Reading the interface between a nanobody and SufE

The target is the bacterial Fe-S metabolism protein SufE: METVNERIDQIVEEFVDLDGREKLELLLDFANRLPPLSADYLAKKENEDRRVHECQTSVFLWPEITDGSMQLVAEVAEEAPTVKGFVAILSEAVASRPQTEAQELPDDLLEKMGLADVLGMLRSRGLRAIVSRVRRELIDAE

The starting binder is a nanobody, numbered straight along its chain rather than by an antibody scheme: EVQLVESGGGLVQAGGSLRLSCVASGITLEDSYLAWYRQPPGNERDWVATIYRDNTNYADSVKGRFTVSRDNAKNTLYLQMNSLEPEDTATYYCWDDFKDIWGQGTLVTVSS

Backbone model:
């Protein structure tokens, strides 16, 4: 099974040689991979404060550990595919990996993918906040 | 600097039509993922329509009545609104997803 670091390296390789337009199109394709919330998480959404308040876009995150394995469940506004695509990448990167690999998720993922110059300052700030939140919560989870 | 400026709002009777414009500077709209949103008085912003390249999507509440389009030569996004209803009363905003940039909005009031 690929580690978080190996998955991240593969994703970065997919992006690094693309031009800005191609990077954005690939990011939009990833948006289609994020599954909708199950009924259980819809109920949690109503009863838990899981919104990322740093983002103007509606983003809800559940970074969780189950039997020592990581999972990122998320909901992103349907019509904000840049954020949705990025969250889908994070979810796939950590899926089913041991909690000890949470530290392999880089704080500078956006920069490694070359997205910071393409997306603009406000969008980039929001995505960095999402990475930092997911990384910290997975590291700190019981 | 990227700017989006909406115009074309105003007062219209139910059943009427309006066309909104969003003029962009500092970005090329042809390459952008663009949307119209609206904020009814006292409510949150609601998605209305999206255009990316040749693909458009619409909220169910406006399908068949509203049409989004783009004039690449003028770097302008349009929203054609037909068969307007009082429930369409809102401030309308254009938005660029890639840059997370909003316009200042244009008010549309639909009277009964």
């Amino acid at each position: 099974m690929e580690t978080v670091n190996e998955r991240i390296d593969q994703i970065v390789e997919e992006f690094v040689d693309l031009d800005g337009r191609e990077k954005l199109e690939l990011l939009l394709d990833f948006a289609n991979r994020l599954p909708p919330l199950s009924a259980d998480y819809l109920a949690k959404k109503e009863n838990e404060d899981r919104r990322v308040h740093e983002c103007q876009t509606s983003v809800f995150l559940w970074p969780e550990i189950t039997d020592g394995s990581m999972q990122l469940v998320a909901e992103v506004a349907e019509e904000a595919p840049t954020v949705k695509g990025f969250v889908a990448i994070l979810s796939e990167a950590v899926a089913s990996r041991p909690q000890t690999e949470a530290q392999e998720l880089p704080d500078d993922l956006l920069e490694k993918m070359g997205l910071a110059d393409v997306l603009g300052m406000l969008r980039s700030r929001g995505l960095r906040a999402i990475v930092s939140r997911v990384r910290r919560e997975l590291i700190d989870a019981e | 600097e990227v700017q989006l400026v909406e115009s074309g709002g105003g007062l219209v009777q139910a059943g009427g039509s309006l066309r909104l414009s969003c003029v962009a500077s500092g970005i090329t709209l042809e390459d952008s993922y663009l949307a119209w949103y609206r904020q009814p008085p006292g409510n949150e912003r609601d998605w209305v329509a999206t255009i990316y390249r040749d693909n458009t999507n619409y909220a169910d509440s406006v399908k068949g009545r509203f049409t989004v389009s783009r004039d690449n030569a003028k770097n302008t996004l349009y929203l054609q609104m037909n068969s307007l209803e009082p429930e369409d009363t809102a401030t309308y905003y254009c938005w660029d997803d890639f840059k997370d940039i909003w316009g200042q909005g244009t008010l549309v009031t639909v009277s009964s």

Every structure and binding effect here comes from computation, not from experiment.

The nanobody's CDR3 loop sits against target A80, P81, T82 and R123, with binder D97 and D100 both forming salt bridges to that arginine. Binder Y33, Y52, R53 and F98 cover a helix carrying target R21, L24, E25 and L28. Each design is made from the best one so far, called the reference, and compared with it.

Problem: Binder N57, in CDR2, has no steady contact with the target. Does N57K do anything to predicted binding at all?

Solution: Yes, it strengthens predicted binding greatly, and K57 joins the reference. The lysine makes no lasting contact either, although binder D31 gains a salt bridge to target R21. The contacts do not explain so large a gain.

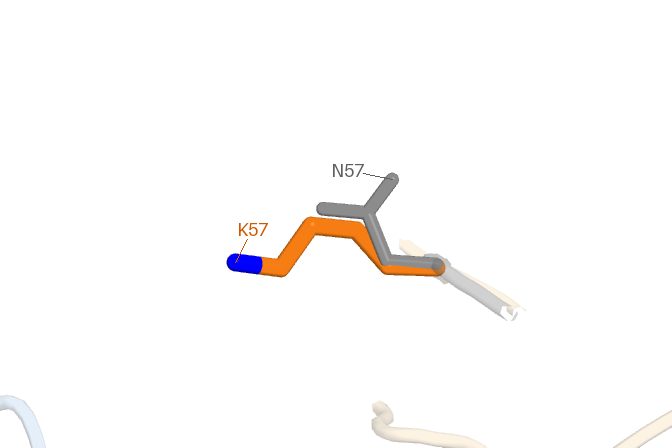
N57K, with no target residue near enough to draw; close-ups show the old side chain in gray, the new in orange and target residues in blue. The close-ups each come from a single predicted structure, whose polar contacts are dashed; the text follows the consensus of the predictions, so the two can differ.

Problem: Binder F98 rests on target L24 and shares a backbone hydrogen bond with target G120. Does F98S improve modelled binding over the reference?

Solution: No, modelled binding declines sharply. Serine keeps both contacts, and binder K57 pairs with target E78, but a small polar group probably covers this hydrophobic patch poorly.

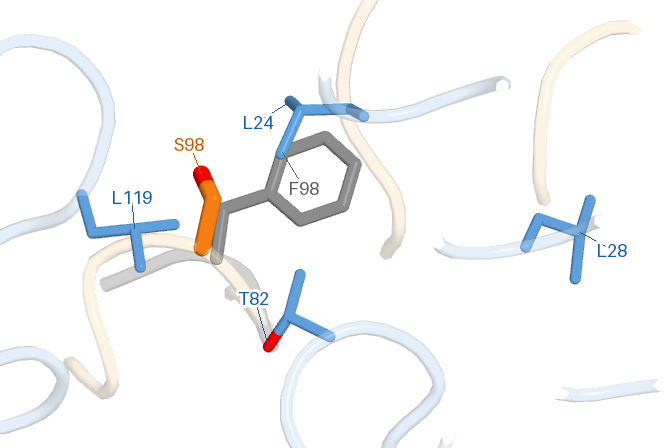
F98S beside target L24, L28, T82 and L119.

Problem: Binder Y33, in CDR1, lies against target L28 and P81, F98 against target L24, and D100 pairs with target R123. Is predicted binding weaker or stronger with Y33I, F98M and D100L?

Solution: Much weaker, with no reliable placement on the target. Removing two aromatic rings and a charge together leaves the cause unresolved.

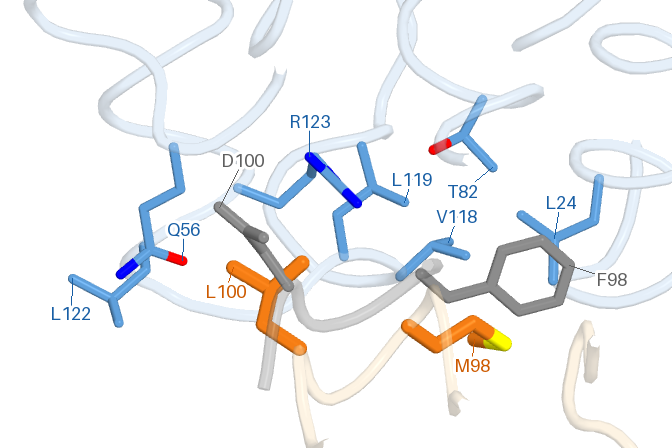
F98M and D100L near target L24, L119, L122 and R123.

Problem: Binder D100 leans on target R123 and forms a salt bridge with it. True or false: D100K changes predicted binding very little.

Solution: False; predicted binding deteriorates badly, and the binder's position becomes uncertain. Lysine puts a positive charge beside the arginine, likely turning attraction into repulsion.

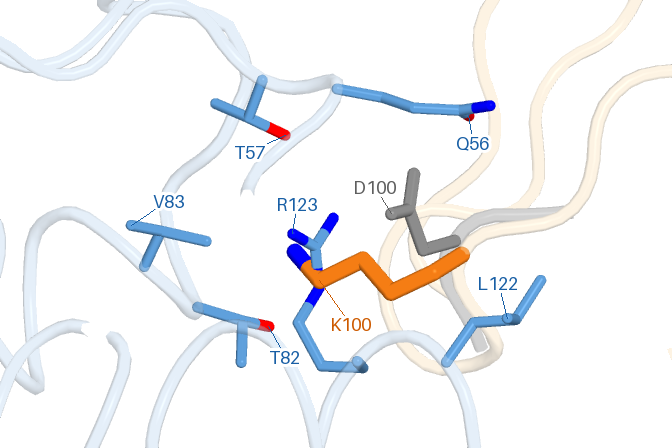
D100K overlaid on the earlier pose, near target Q56, L122 and R123.

Problem: Would D100S, which replaces the same partner of target R123, be expected to raise or lower binding?

Solution: Lower it, most likely by a lot. Serine hydrogen-bonds to the arginine, while binder W95 loses its hold on target E79 and A80. A neutral hydrogen bond appears to be a poor substitute for the charge pair.

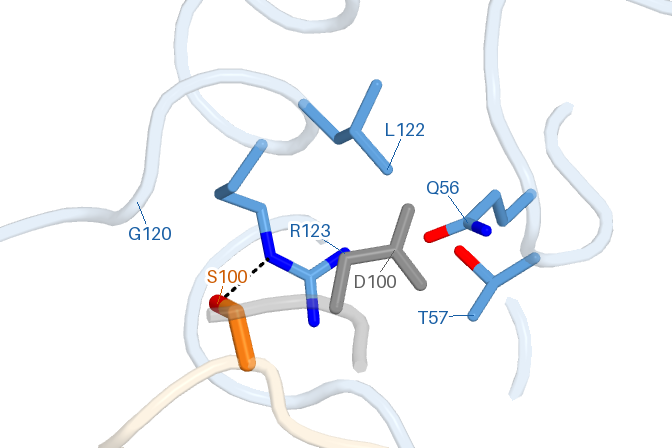
D100S with target Q56, L122 and R123.

Problem: Binder D31 pairs with target R21, Y33 touches target L28 and P81, and K99 meets target G120 and hydrogen-bonds to the backbone of target V118. Do D31E, Y33F and K99R give better predicted affinity than the reference?

Solution: No, far poorer predicted affinity. F33 keeps the tyrosine's contacts, but E31 touches target R21 without a salt bridge, and R99 only grazes the target. Binder D100 also loses its bridge to target R123. The lost charge pairs may matter, though no single mutation can be blamed.

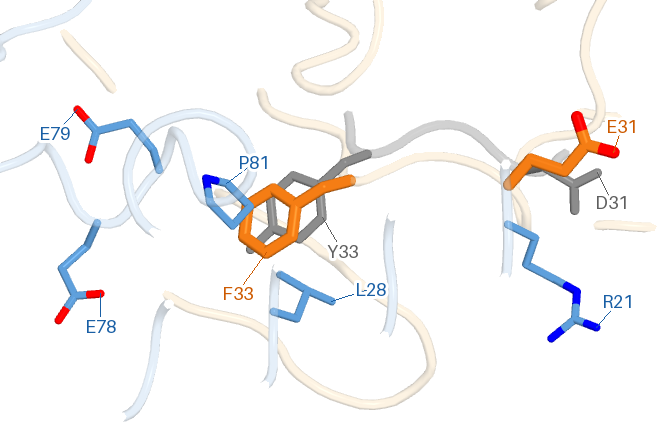
Y33F and D31E near target R21, L28 and P81.

Problem: The ring of binder Y33 spans target L28 and P81. Does Y33G alone affect computed binding?

Solution: Yes, it weakens computed binding greatly. Glycine merely brushes target L24, presumably leaving a gap where the ring covered nonpolar surface.

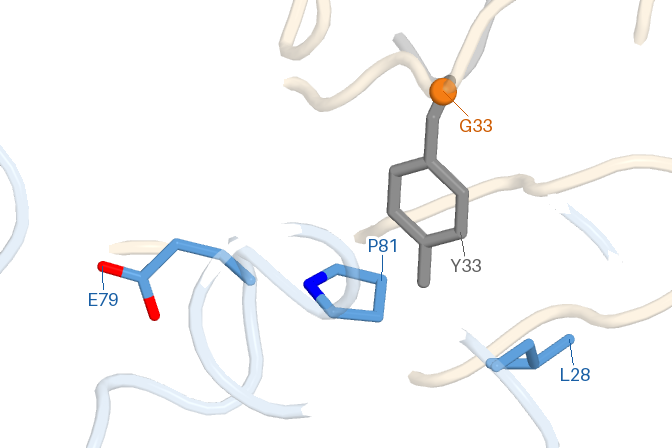
Y33G beside target L28, E79 and P81.

Problem: Binder D97 nestles against target A80, P81 and T82, hydrogen-bonds to the side chain and backbone of that threonine, and holds target R123 by a salt bridge and a backbone hydrogen bond. Does D97E improve predicted binding?

Solution: Yes, predicted binding improves, and E97 is carried forward. Glutamate makes the same contacts, while binder W95 slips off target E79. The extra methylene may let the acid reach its partners more comfortably, though the contacts do not show why it is preferred.

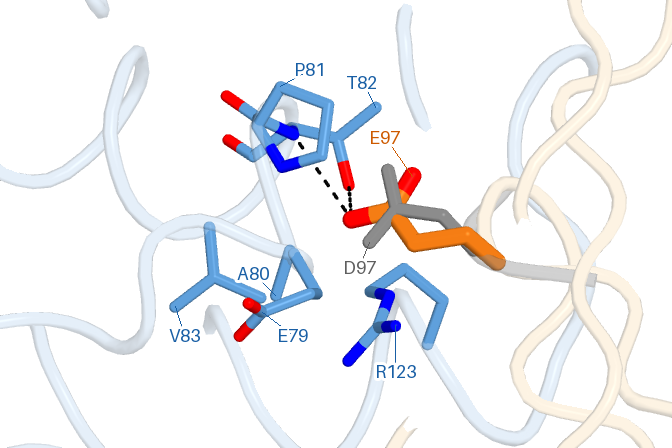
D97E among target A80, P81, T82 and R123.

Problem: Binder E97 holds target T82 and R123, F98 now lies on target L24, L28 and T82, and K99 bonds to the backbone of target V118. Is modelled binding weaker or stronger with E97D, F98L and K99A?

Solution: Weaker. D97 keeps the network, L98 retains target L24 but not L28 or T82, and A99 hardly reaches the target. Returning to aspartate probably contributes, given the previous design, but the other mutations are not separated.

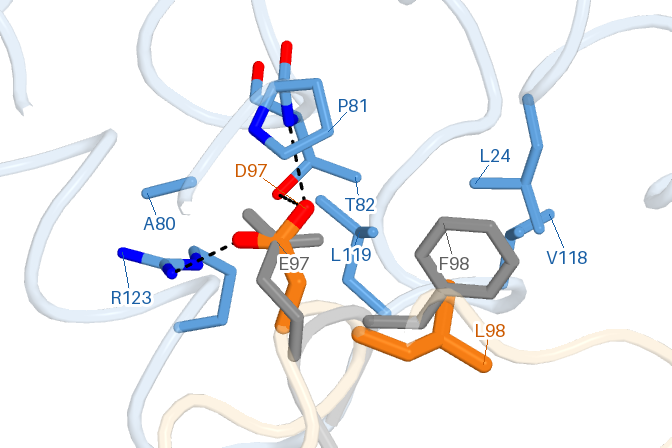
E97D and F98L with target L24, P81, T82 and R123.

Problem: Binder R53 pairs with target E25 near the like-charged target R21, W95 rests on target A80, and D100 contacts target L122 and R123. True or false: R53K, W95R and D100G together change predicted binding very little.

Solution: False; predicted binding falls steeply, and no dependable complex emerges. Losing the acid at 100 could be enough, judging by the earlier single mutations there.

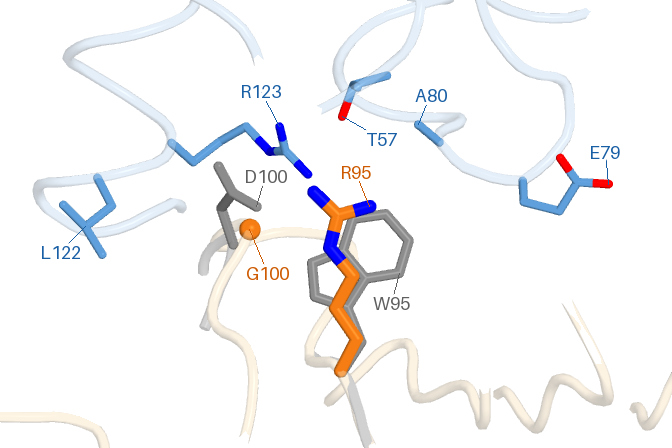
W95R and D100G overlaid on the earlier pose, near target E79, A80 and R123.

Problem: Binder Y33, Y52 and F98 all touch target L28, and Y52 also hydrogen-bonds to target E25. Would Y33G, Y52F and F98L be expected to raise or lower binding?

Solution: Lower it considerably, most likely, and the model finds no convincing pose. Y33G was already costly alone, so this says little about the other two.

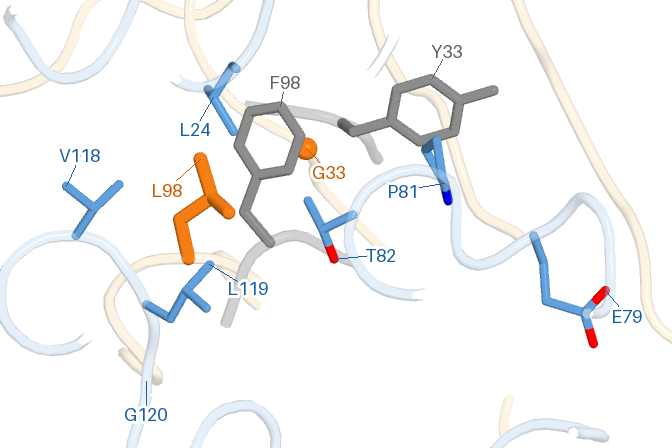
F98L and Y33G near target L24, P81, T82 and L119.

Problem: Binder K99 hydrogen-bonds to the backbone of target V118. Does K99Q give better predicted affinity than the reference?

Solution: Yes, better predicted affinity, so Q99 stays. Glutamine only skims target G120, L122 and R123. Binder F98 leaves target L28 but regains its backbone bond to target G120, and binder W95 returns to target E79. Removing a positive charge near the target arginine may help.

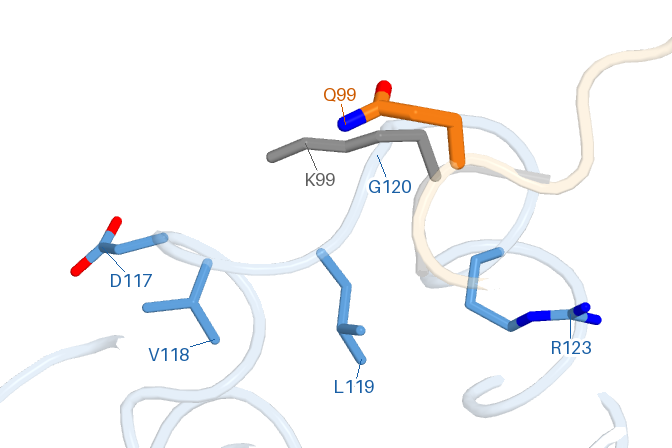
K99Q beside target V118, G120 and R123.

Problem: Binder L29 and D54 make no steady target contact, while R53 pairs with target E25 close to target R21. Do L29V, R53Y and D54E do anything to predicted binding?

Solution: Yes, they strengthen predicted binding, and all three enter the reference. Y53 lies against target R21 and hydrogen-bonds to it; V29 and E54 form no lasting contacts. Relief of charge repulsion is a plausible reason, but R53Y is never tested alone.

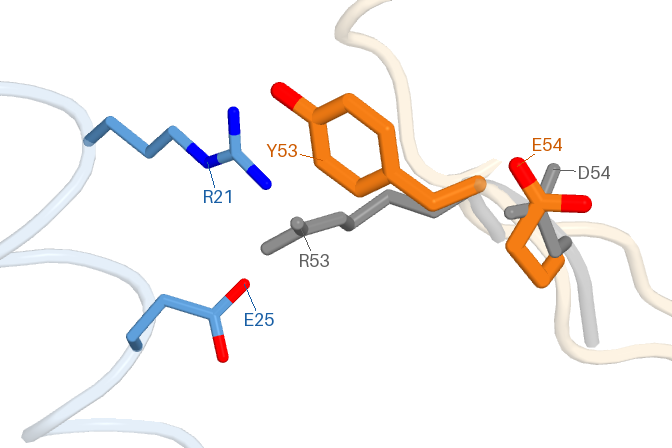
R53Y and D54E with target R21 and E25.

Problem: Binder E97 bonds to target T82 and R123 through both its side chain and its backbone. Does E97P improve computed binding?

Solution: No, computed binding declines drastically, leaving no trustworthy pose. Proline lacks both the acid and a backbone NH, and may also distort the loop.

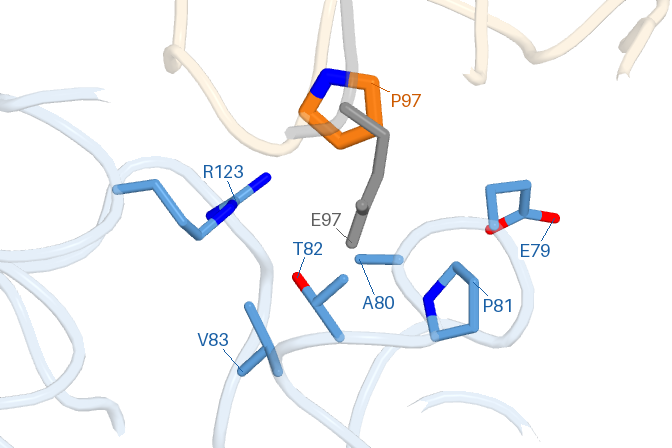
E97P overlaid on the earlier pose, among target P81, T82 and R123.

Problem: Is predicted binding weaker or stronger with E97R, at the same site between target T82 and R123?

Solution: Far weaker, and the binder cannot be placed with confidence. A bulky cation likely repels the target arginine and cannot accept the hydrogen bonds that the acid does.

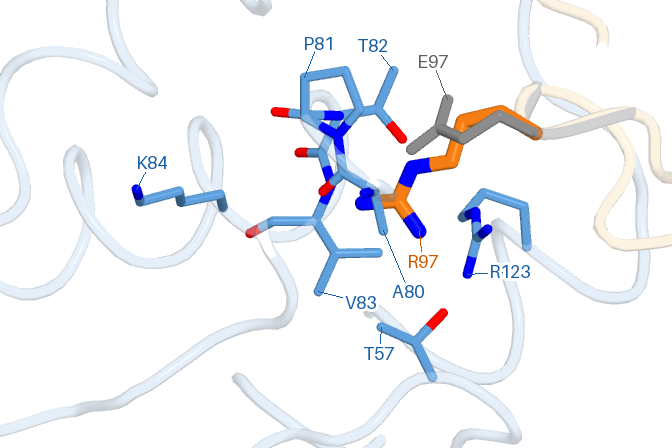
E97R overlaid on the earlier pose, near target T82, K84 and R123.

Problem: Binder D100 now hydrogen-bonds to target Q56, besides touching target L122 and pairing with target R123. True or false: D100N changes modelled binding very little.

Solution: False; modelled binding deteriorates markedly. Asparagine keeps the bond to target Q56 and still touches the arginine, but the salt bridge goes, and binder F98 and I101 lose neighbouring contacts. With shape nearly unchanged, charge seems to be what counts.

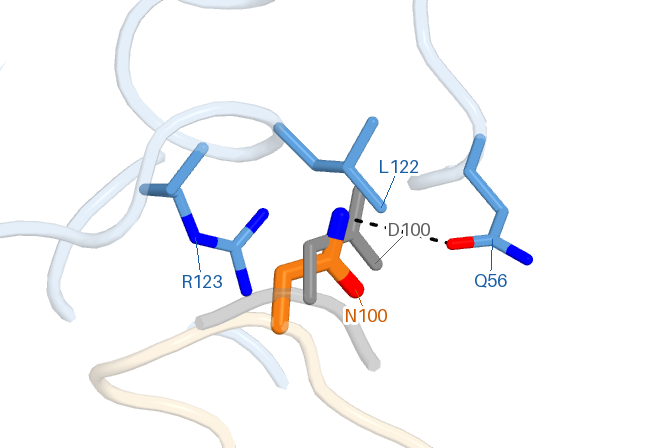
D100N with target Q56, L122 and R123.

Problem: Binder Q99 makes only glancing contact with target G120, L122 and R123. Would Q99Y be expected to raise or lower binding?

Solution: Lower it, most likely by a wide margin. Tyrosine settles on target V118, but binder Y33 leaves target L28 and binder Y52 leaves target E25. The ring may gain its contact by shifting the whole binder.

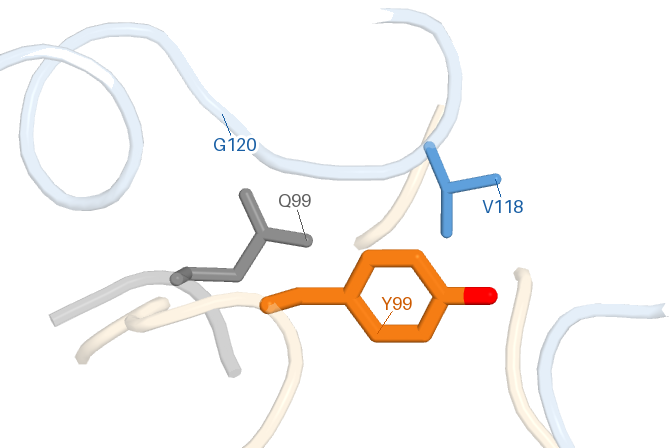
Q99Y beside target V118 and G120.

Problem: Binder Y33 covers target L28 and P81, E97 holds target T82 and R123, and Q99 sits lightly by target G120. Do Y33R, E97T and Q99N give better predicted affinity?

Solution: No, much poorer predicted affinity, with no credible pose. Losing either the ring at 33 or the acid at 97 might suffice, but their effects cannot be separated here.

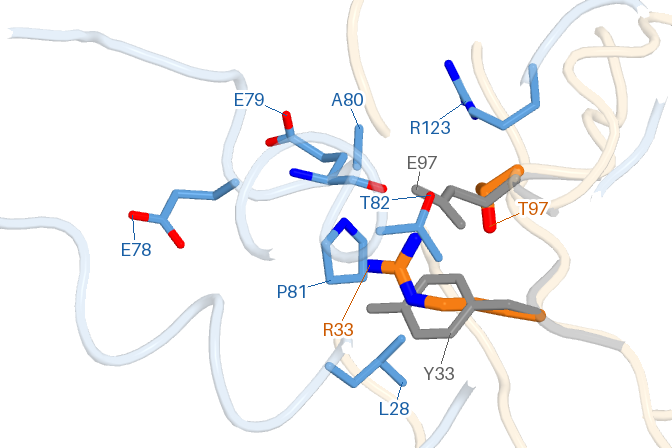
E97T and Y33R overlaid on the earlier pose, near target L28, P81, T82 and R123.

The best design carries L29V, R53Y, D54E, N57K, D97E and K99Q. It has a confidently modelled interface and is predicted to bind far better than the start: EVQLVESGGGLVQAGGSLRLSCVASGITVEDSYLAWYRQPPGNERDWVATIYYENTKYADSVKGRFTVSRDNAKNTLYLQMNSLEPEDTATYYCWDEFQDIWGQGTLVTVSS

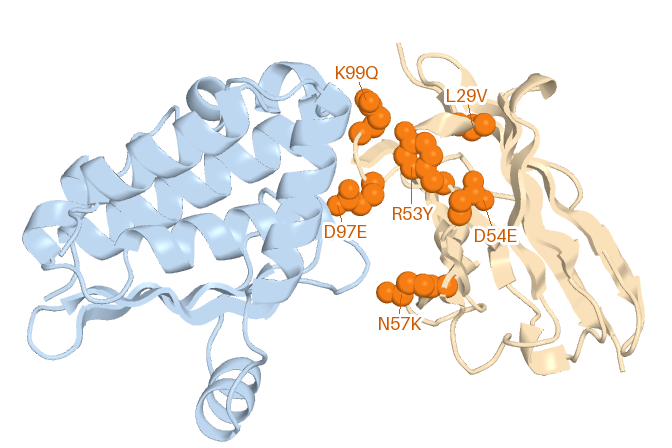
The final complex, with the target pale blue, the binder pale orange and side chains that differ from the start as orange spheres.

The predictions favor two binder acids facing target R123: glutamate at 97, which also bonds to target T82, and aspartate at 100, which also reaches target Q56. They favor aromatic rings at binder 33, over target L28 and P81, and at 98, over target L24 and L119. Binder Y52 against target E25 and W95 against target A80 remain throughout, though neither is tested alone. Lysine is preferred at binder 57 for unclear reasons, glutamine at 99, and tyrosine at 53 in company with V29 and E54. The predictions argue against neutralizing or reversing either acid, stripping the rings from 33 or 98, and putting a bulky ring at 99.